Biochemist: The target is pyrimidine dimer DNA glycosylase/endonuclease V from Methanonatronarchaeaceae, possibly one domain of it: MRMWMVDPELMCMQHILGEHREIHALVGSIKRTKPSYEGCERHRNNLVGLARDGFIELKSLKKRHEELAKYFKNHSSPIEEVPSLEFLPKEVKIAKVDRGKAIQDLVDRPESCRPEGGCRDKILE

The starting antibody Fv, with chains H: and L: each numbered sequentially, is: VH: QVQLQESGPGLVKPSETLSLTCAVSGYEELEKLSLGWIRQPPGKGLEWIGSIILAVWINYNPSLKSRVTISVDTSKNQFSLKLSSVTAADTAVYYCAGREIRKKKSKNWGQGTLVTVSS VL: QSVLTQPPSVSAAPGQKVTISCSGSSSNIGNRNVSWYQQLPGTAPKLLIYDNNKRPSGIPDRFSGSKSGTSATLGITGLQTGDEADYYCGTTSRKFKPVFGGGTKLEIK

Predicted starting complex, target first:
Amino acid sequence: MRMWMVDPELMCMQHILGEHREIHALVGSIKRTKPSYEGCERHRNNLVGLARDGFIELKSLKKRHEELAKYFKNHSSPIEEVPSLEFLPKEVKIAKVDRGKAIQDLVDRPESCRPEGGCRDKILE
Amino acid sequence: QVQLQESGPGLVKPSETLSLTCAVSGYEELEKLSLGWIRQPPGKGLEWIGSIILAVWINYNPSLKSRVTISVDTSKNQFSLKLSSVTAADTAVYYCAGREIRKKKSKNWGQGTLVTVSS
Amino acid sequence: QSVLTQPPSVSAAPGQKVTISCSGSSSNIGNRNVSWYQQLPGTAPKLLIYDNNKRPSGIPDRFSGSKSGTSATLGITGLQTGDEADYYCGTTSRKFKPVFGGGTKLEIK
């Protein structure tokens, strides 16, 4: 799971759709950090790993979802509320996406785009 | 319109570090720009040195990569060039250039500054 | 040696037409858009053409650009003495590094 936090104008539609799905998955993962959820420690540990890798920015989930949703015809799946982050370490709560790494990964992996290189071409041209 | 102005010493001794700063104005945020350094030896053509894109992504000319550092100071709306271990071959007019991302028609150049490498 | 090849000079009389070629490869011009820059004596380069054939605001339509295969061409009609300058083509390589032609000096009779 990862957020790109790159301007959607610089991303191909496949990455826009992919990040939108990942944001919904992250909302679900945050809900499973509650102590009442069996396996909550695994979800907490996974989010710590993603935060340390610079892949997530949980404070921006709703705003980022709204930015991506502008690219969808007839979109109707809003994020009404972001789940509480209270069971997560401070480092996860304040984590930001490493945008330099995100740009580098989009540029270096043209085969992950549709059309191939779509993000790379938008970023570098 | 993005406006750019180079500044720094016009004379640098061999083996020392060339250090230049480009002040960017007429635009609010370096985080929305593609910015770069280009040089031109006297009577010769243009050579790209390196770029910084969206204030976070840096790309260098491979022939210079071991000696070059580009950095940004968003609080001062400036970006900088350092070129280490200079020789007479590094004598050139140094330009900074910039544009809004995905808006190639907005590309603009500074006036350039001559840097001479001499004892 | 420049990655993009341009003739070192061209010349023509006022009022005439000139073309300036820029030859590259499939790793640059063949798959990337071309820009052209005008450098008047003693000045910084100025963007003249972008995206192969588009002019920024303020560039007169007697300047034109085209691209075919791995080559690009700058056309200038109605030549004026003020057009005497060096002209550079530029594009990116497949590794997204800016590359320039060696430049063409335009001499007006």

Structural biologist: Every structure and effect on binding here is a computed estimate, not a measurement.

Biochemist: The first candidate changes H:Trp57 to Tyr and H:Ile101 to Met. The tryptophan, in CDR-H2, lies against target Ile103, Gln104 and Leu124 and hydrogen-bonds to Gln104. The isoleucine, in CDR-H3, grazes target Leu10 and Ile123. Does binding weaken, strengthen or hold?

Structural biologist: Predicted binding is comparable, so the start remains the running best. The tyrosine keeps those neighbours and adds target Val107 but loses the hydrogen bond, while the methionine settles against Leu10 and Ile123. Gains and losses may cancel.

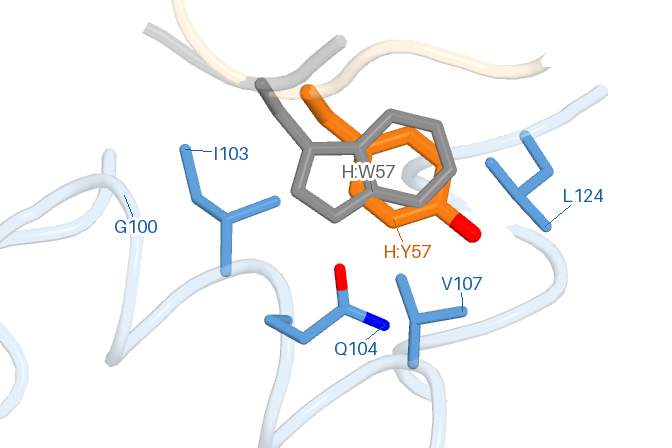
H:Trp57 to Tyr, with the old side chain gray, the new one orange and target residues, including Ile103, Gln104 and Leu124, blue. In every panel, a dashed line is a polar contact in that particular model; the discussion ignores those that don't recur across predictions.

Biochemist: How does affinity change with H:Trp57 to His plus L:Asn33 to Tyr? That CDR-L1 asparagine only brushes target Glu125.

Structural biologist: It is predicted to fall sharply. No reliable bound arrangement emerges, so there are no contacts to tell us which replacement is responsible.

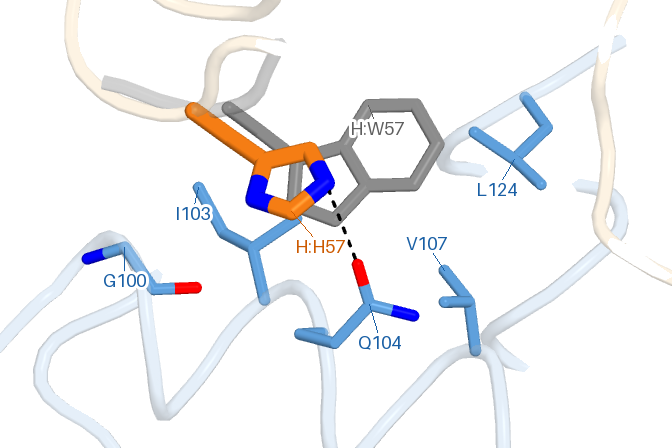
H:Trp57 to His beside target Ile103, Gln104 and Leu124.

Biochemist: H:Leu54, in CDR-H2, rests on target Ile103. Does H:Leu54 to Gln with H:Trp57 to Arg gain or lose affinity?

Structural biologist: It loses a great deal of predicted affinity, and its placement is uncertain. Two polar side chains probably cover the hydrophobic Ile103 poorly.

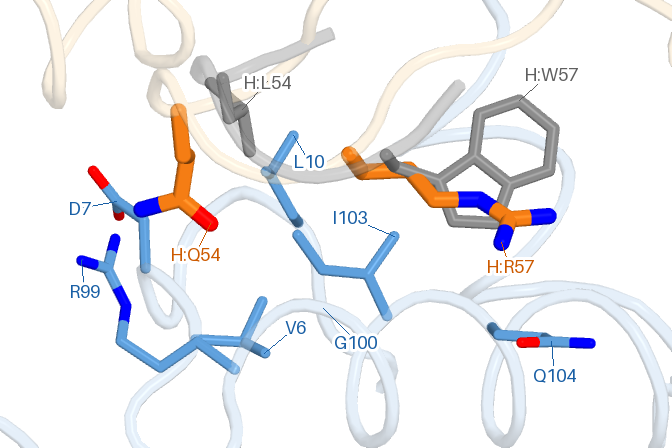
H:Leu54 to Gln and H:Trp57 to Arg near target Leu10, Ile103 and Gln104.

Biochemist: H:Val56 sits against target Arg99 and Gly100. Can H:Val56 to Leu with H:Trp57 to Tyr be regarded as beneficial?

Structural biologist: No, the pair is modelled as highly detrimental, with no dependable complex. Leucine may be too long to fit against the helix at Gly100, although the tyrosine could also contribute without H:Met101 alongside it.

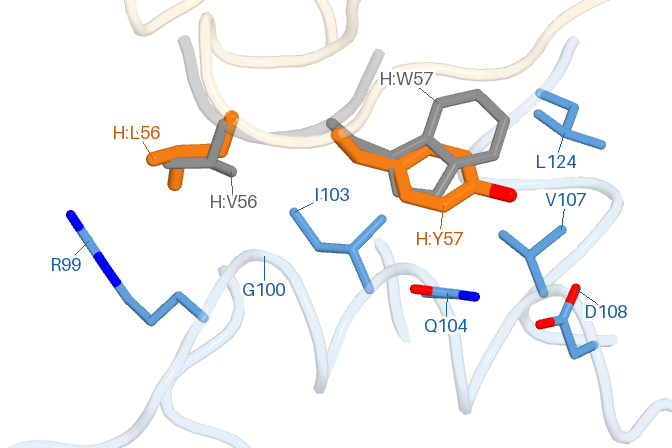
H:Val56 to Leu and H:Trp57 to Tyr near target Arg99, Gly100 and Gln104.

Biochemist: What is your verdict on H:Leu54 to Asp with H:Ile101 to Gln, replacing the contact with target Ile103 and the light touch on Leu10 and Ile123?

Structural biologist: A predicted hindrance. The antibody cannot be placed with confidence, but I suspect these polar groups give up water for little return on a hydrophobic surface.

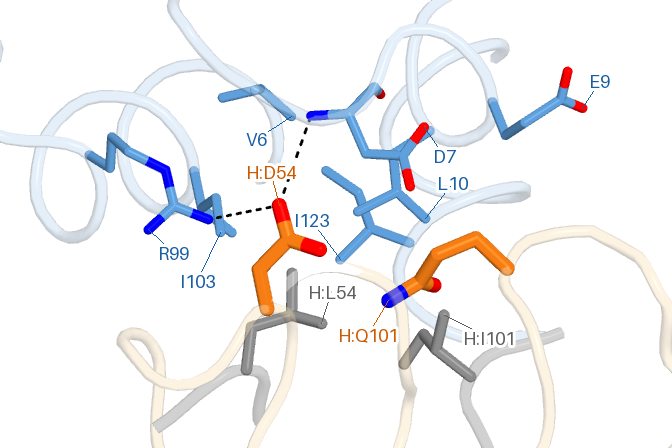
H:Leu54 to Asp and H:Ile101 to Gln near target Leu10, Ile103 and Ile123.

Biochemist: L:Phe96, in CDR-L3, leans on target Arg120 and Leu124. Estimate whether L:Phe96 to Asn improves, impairs or maintains binding.

Structural biologist: It greatly improves predicted binding and becomes the running best. The asparagine keeps both contacts and adds target Val107. Nearby, L:Arg32 now lies against target Arg120, and L:Asn33 hydrogen-bonds to target Glu125. A side chain with a polar group may suit this charged edge of the site better than phenylalanine.

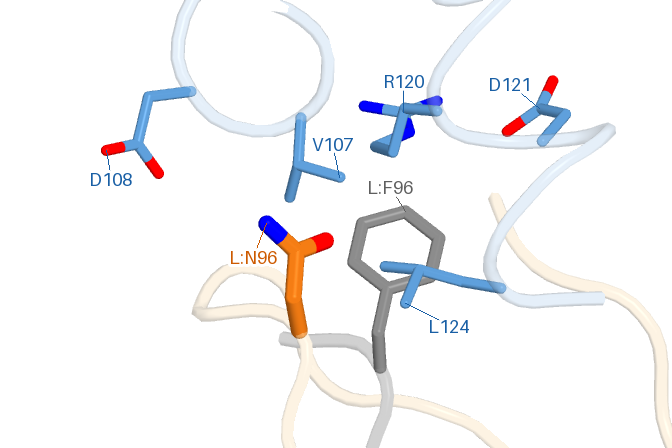
L:Phe96 to Asn beside target Val107, Arg120 and Leu124.

Biochemist: H:Trp57 now touches target Val107 as well as its earlier partners. In your opinion, does H:Trp57 to Phe bind more poorly than the running best, more strongly or comparably?

Structural biologist: Far more poorly, by the prediction. Phenylalanine still meets target Ile103 and Gln104, but loses Val107, Leu124 and the hydrogen bond. L:Arg32 also trades its packing against target Arg120 for a salt bridge to Asp121. The indole's reach and its NH donor probably both matter.

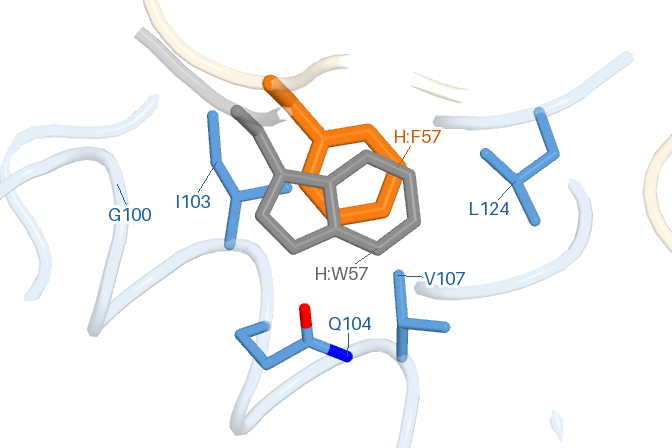
H:Trp57 to Phe beside target Gln104, Val107 and Leu124.

Biochemist: How do H:Lys32 to Arg and L:Asn96 to Tyr together change affinity? The CDR-H1 lysine has no lasting contact, while the asparagine touches target Val107, Arg120 and Leu124.

Structural biologist: They are expected to lower it. The arginine forms a salt bridge with target Asp7, and the tyrosine keeps all three neighbours and hydrogen-bonds to Arg120. However, the contacts recently gained by L:Arg32 and L:Asn33 disappear, which may outweigh the new bonds.

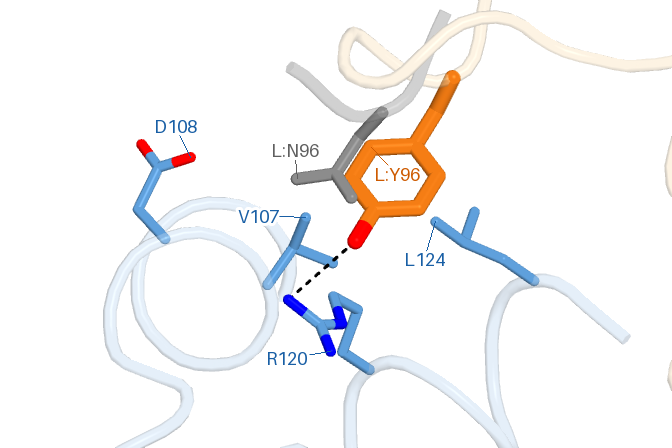
L:Asn96 to Tyr beside target Val107, Arg120 and Leu124.

Biochemist: Neither H:Glu31 nor H:Glu100 steadily contacts the target. Explain whether H:Glu31 to Asn with H:Glu100 to Val gains or loses affinity.

Structural biologist: It gains predicted affinity, so both join L:Asn96 in the running best. Neither new residue makes a steady contact, and H:Arg99 and L:Asn33 lose their hydrogen bonds to target Glu125, so contacts don't explain it. Removing two negative charges might alter the electrostatics or the loop shapes.

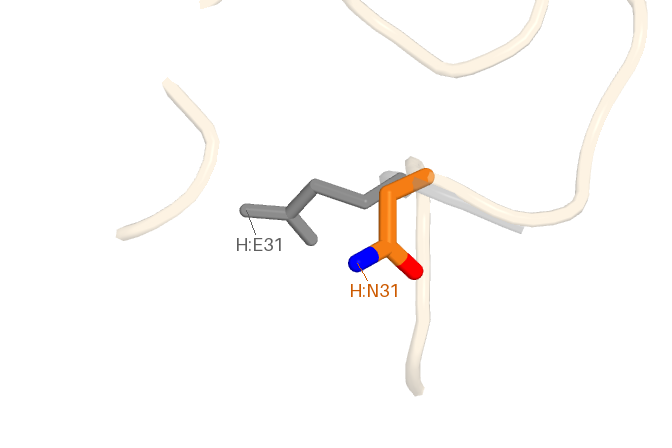
H:Glu31 to Asn, with no target residue close enough to draw.

Biochemist: Is H:Lys32 to Arg with H:Trp57 to Phe beneficial? The lysine is still free, and the tryptophan still spans target Ile103, Gln104, Val107 and Leu124.

Structural biologist: No, it is computed to be very detrimental. The arginine finds no stable partner, and the phenylalanine retains only Ile103 and Gln104, without the hydrogen bond. I suspect the smaller ring.

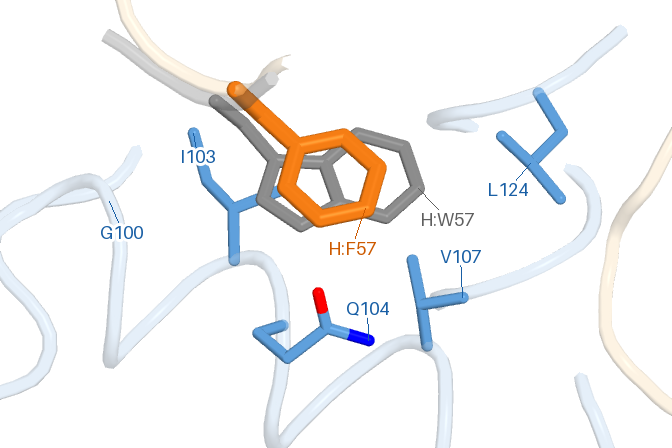
H:Trp57 to Phe near target Ile103, Gln104 and Val107.

Biochemist: And H:Trp57 to Phe alone, from those same contacts: help, hindrance or neither?

Structural biologist: A large predicted hindrance. The same contacts vanish, although H:Arg99 regains its hydrogen bond to the backbone of target Glu125. The loss therefore needs no change at H:Lys32.

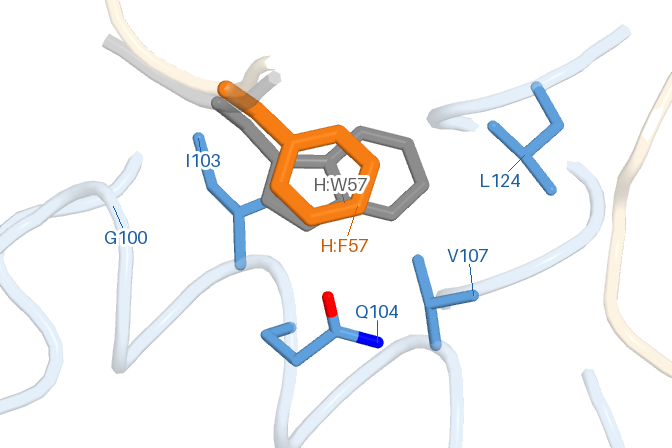
H:Trp57 to Phe with target Ile103, Gln104 and Leu124.

Biochemist: Estimate the effect of L:Asn96 to Tyr alone, where the asparagine meets target Val107, Arg120 and Leu124.

Structural biologist: It is expected to maintain binding, and the running best stays. The tyrosine keeps only Leu124. H:Arg99 and H:Arg102 gain hydrogen bonds to the backbone of target Glu125, while H:Lys104 loses its salt bridge to that residue and H:Arg102 leaves the like-charged target Lys122. These shifts may balance, and a ring with a polar tip seems tolerable here.

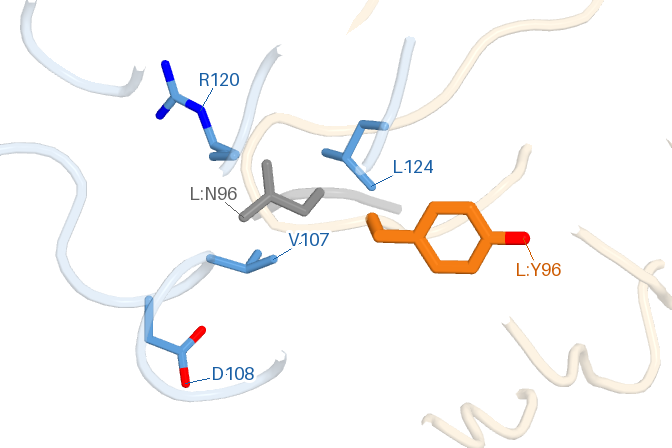
L:Asn96 to Tyr near target Val107, Arg120 and Leu124.

Biochemist: H:Leu54 now bridges target Leu10 and Ile103. Would you expect H:Leu54 to Ile to bind more strongly, more poorly or comparably?

Structural biologist: Much more poorly, as modelled, with no trustworthy placement. Hydrophobicity is nearly unchanged, so I infer that shape matters: isoleucine branches closer to the backbone.

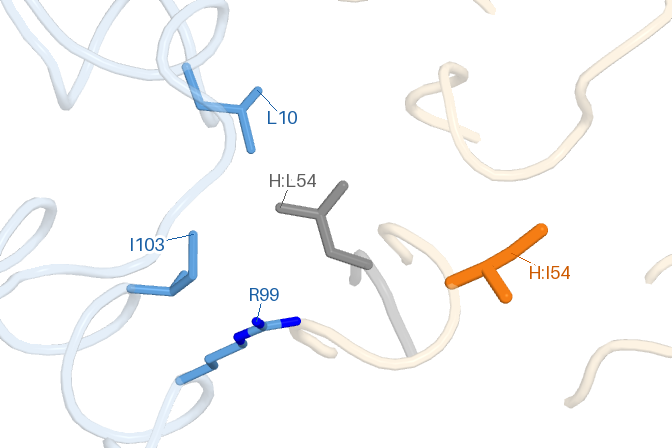
H:Leu54 to Ile beside target Leu10, Arg99 and Ile103.

Biochemist: What happens to affinity with H:Leu54 to Phe and H:Val56 to Leu? The leucine has those same partners, and the valine covers target Arg99 and Gly100.

Structural biologist: Computed affinity drops steeply, and the antibody shifts. The phenylalanine holds only target Leu10, the new leucine holds only target Arg99, and H:Arg102 loses Leu10. The added bulk probably pushes the loop off the helix.

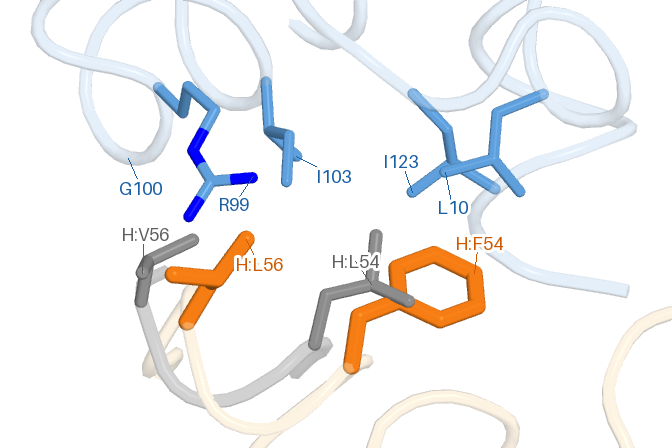
H:Leu54 to Phe and H:Val56 to Leu near target Leu10, Arg99, Gly100 and Ile103.

Biochemist: Does H:Trp57 to Phe with H:Ile101 to Val gain or lose affinity? The tryptophan has its usual partners, and the isoleucine now rests on target Leu10.

Structural biologist: It loses heavily in the prediction. The valine touches target Leu10 and Ile123, and H:Arg99 bonds to the backbone of target Glu125. That apparently cannot offset the phenylalanine again giving up Val107, Leu124 and the bond to Gln104.

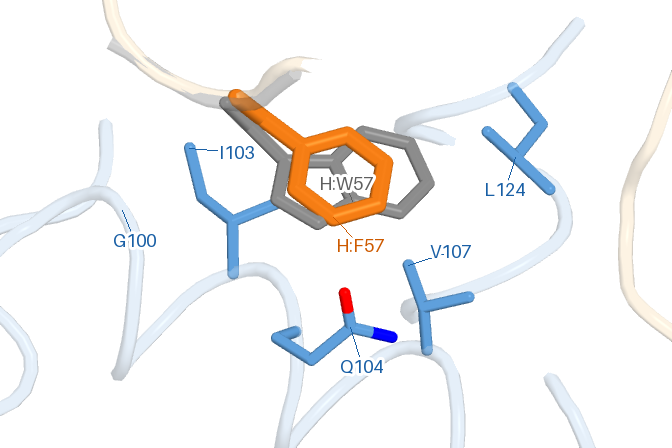
H:Trp57 to Phe among target Ile103, Gln104, Val107 and Leu124.

Biochemist: Which candidate is best overall?

Structural biologist: The one combining L:Phe96 to Asn, H:Glu31 to Asn and H:Glu100 to Val. It is predicted to bind far better than the start, with a confidently modelled interface: VH: QVQLQESGPGLVKPSETLSLTCAVSGYEELNKLSLGWIRQPPGKGLEWIGSIILAVWINYNPSLKSRVTISVDTSKNQFSLKLSSVTAADTAVYYCAGRVIRKKKSKNWGQGTLVTVSS VL: QSVLTQPPSVSAAPGQKVTISCSGSSSNIGNRNVSWYQQLPGTAPKLLIYDNNKRPSGIPDRFSGSKSGTSATLGITGLQTGDEADYYCGTTSRKNKPVFGGGTKLEIK

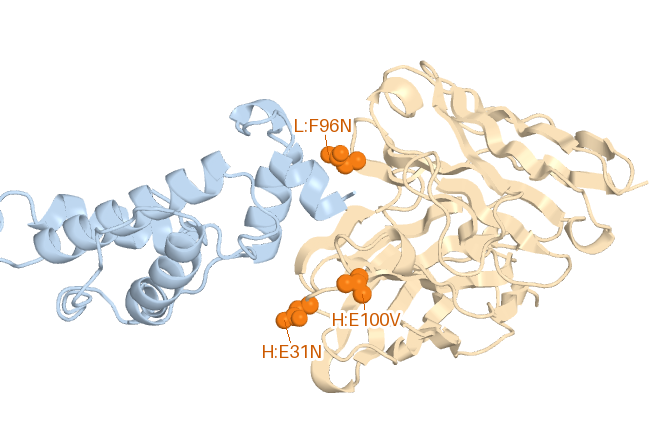
The final complex, with the target pale blue, the binder pale orange and the side chains that differ from the start as orange spheres.

Biochemist: What does this target want from a binder?

Structural biologist: The predictions favor a closely fitted CDR-H2. H:Trp57 spreads over target Ile103, Val107 and Leu124 and hydrogen-bonds to Gln104, H:Leu54 bridges target Leu10 and Ile103, and a compact H:Val56 sits by target Gly100. Beside target Arg120, they favor L:Asn96 over phenylalanine, with tyrosine comparable as a single replacement. They also favor the neutral pair H:Asn31 and H:Val100 over glutamates.

They argue most directly against phenylalanine in place of H:Trp57 and isoleucine in place of H:Leu54. From paired replacements only, they also discourage histidine or arginine for H:Trp57, polar or bulky substitutes for H:Leu54, and leucine for H:Val56.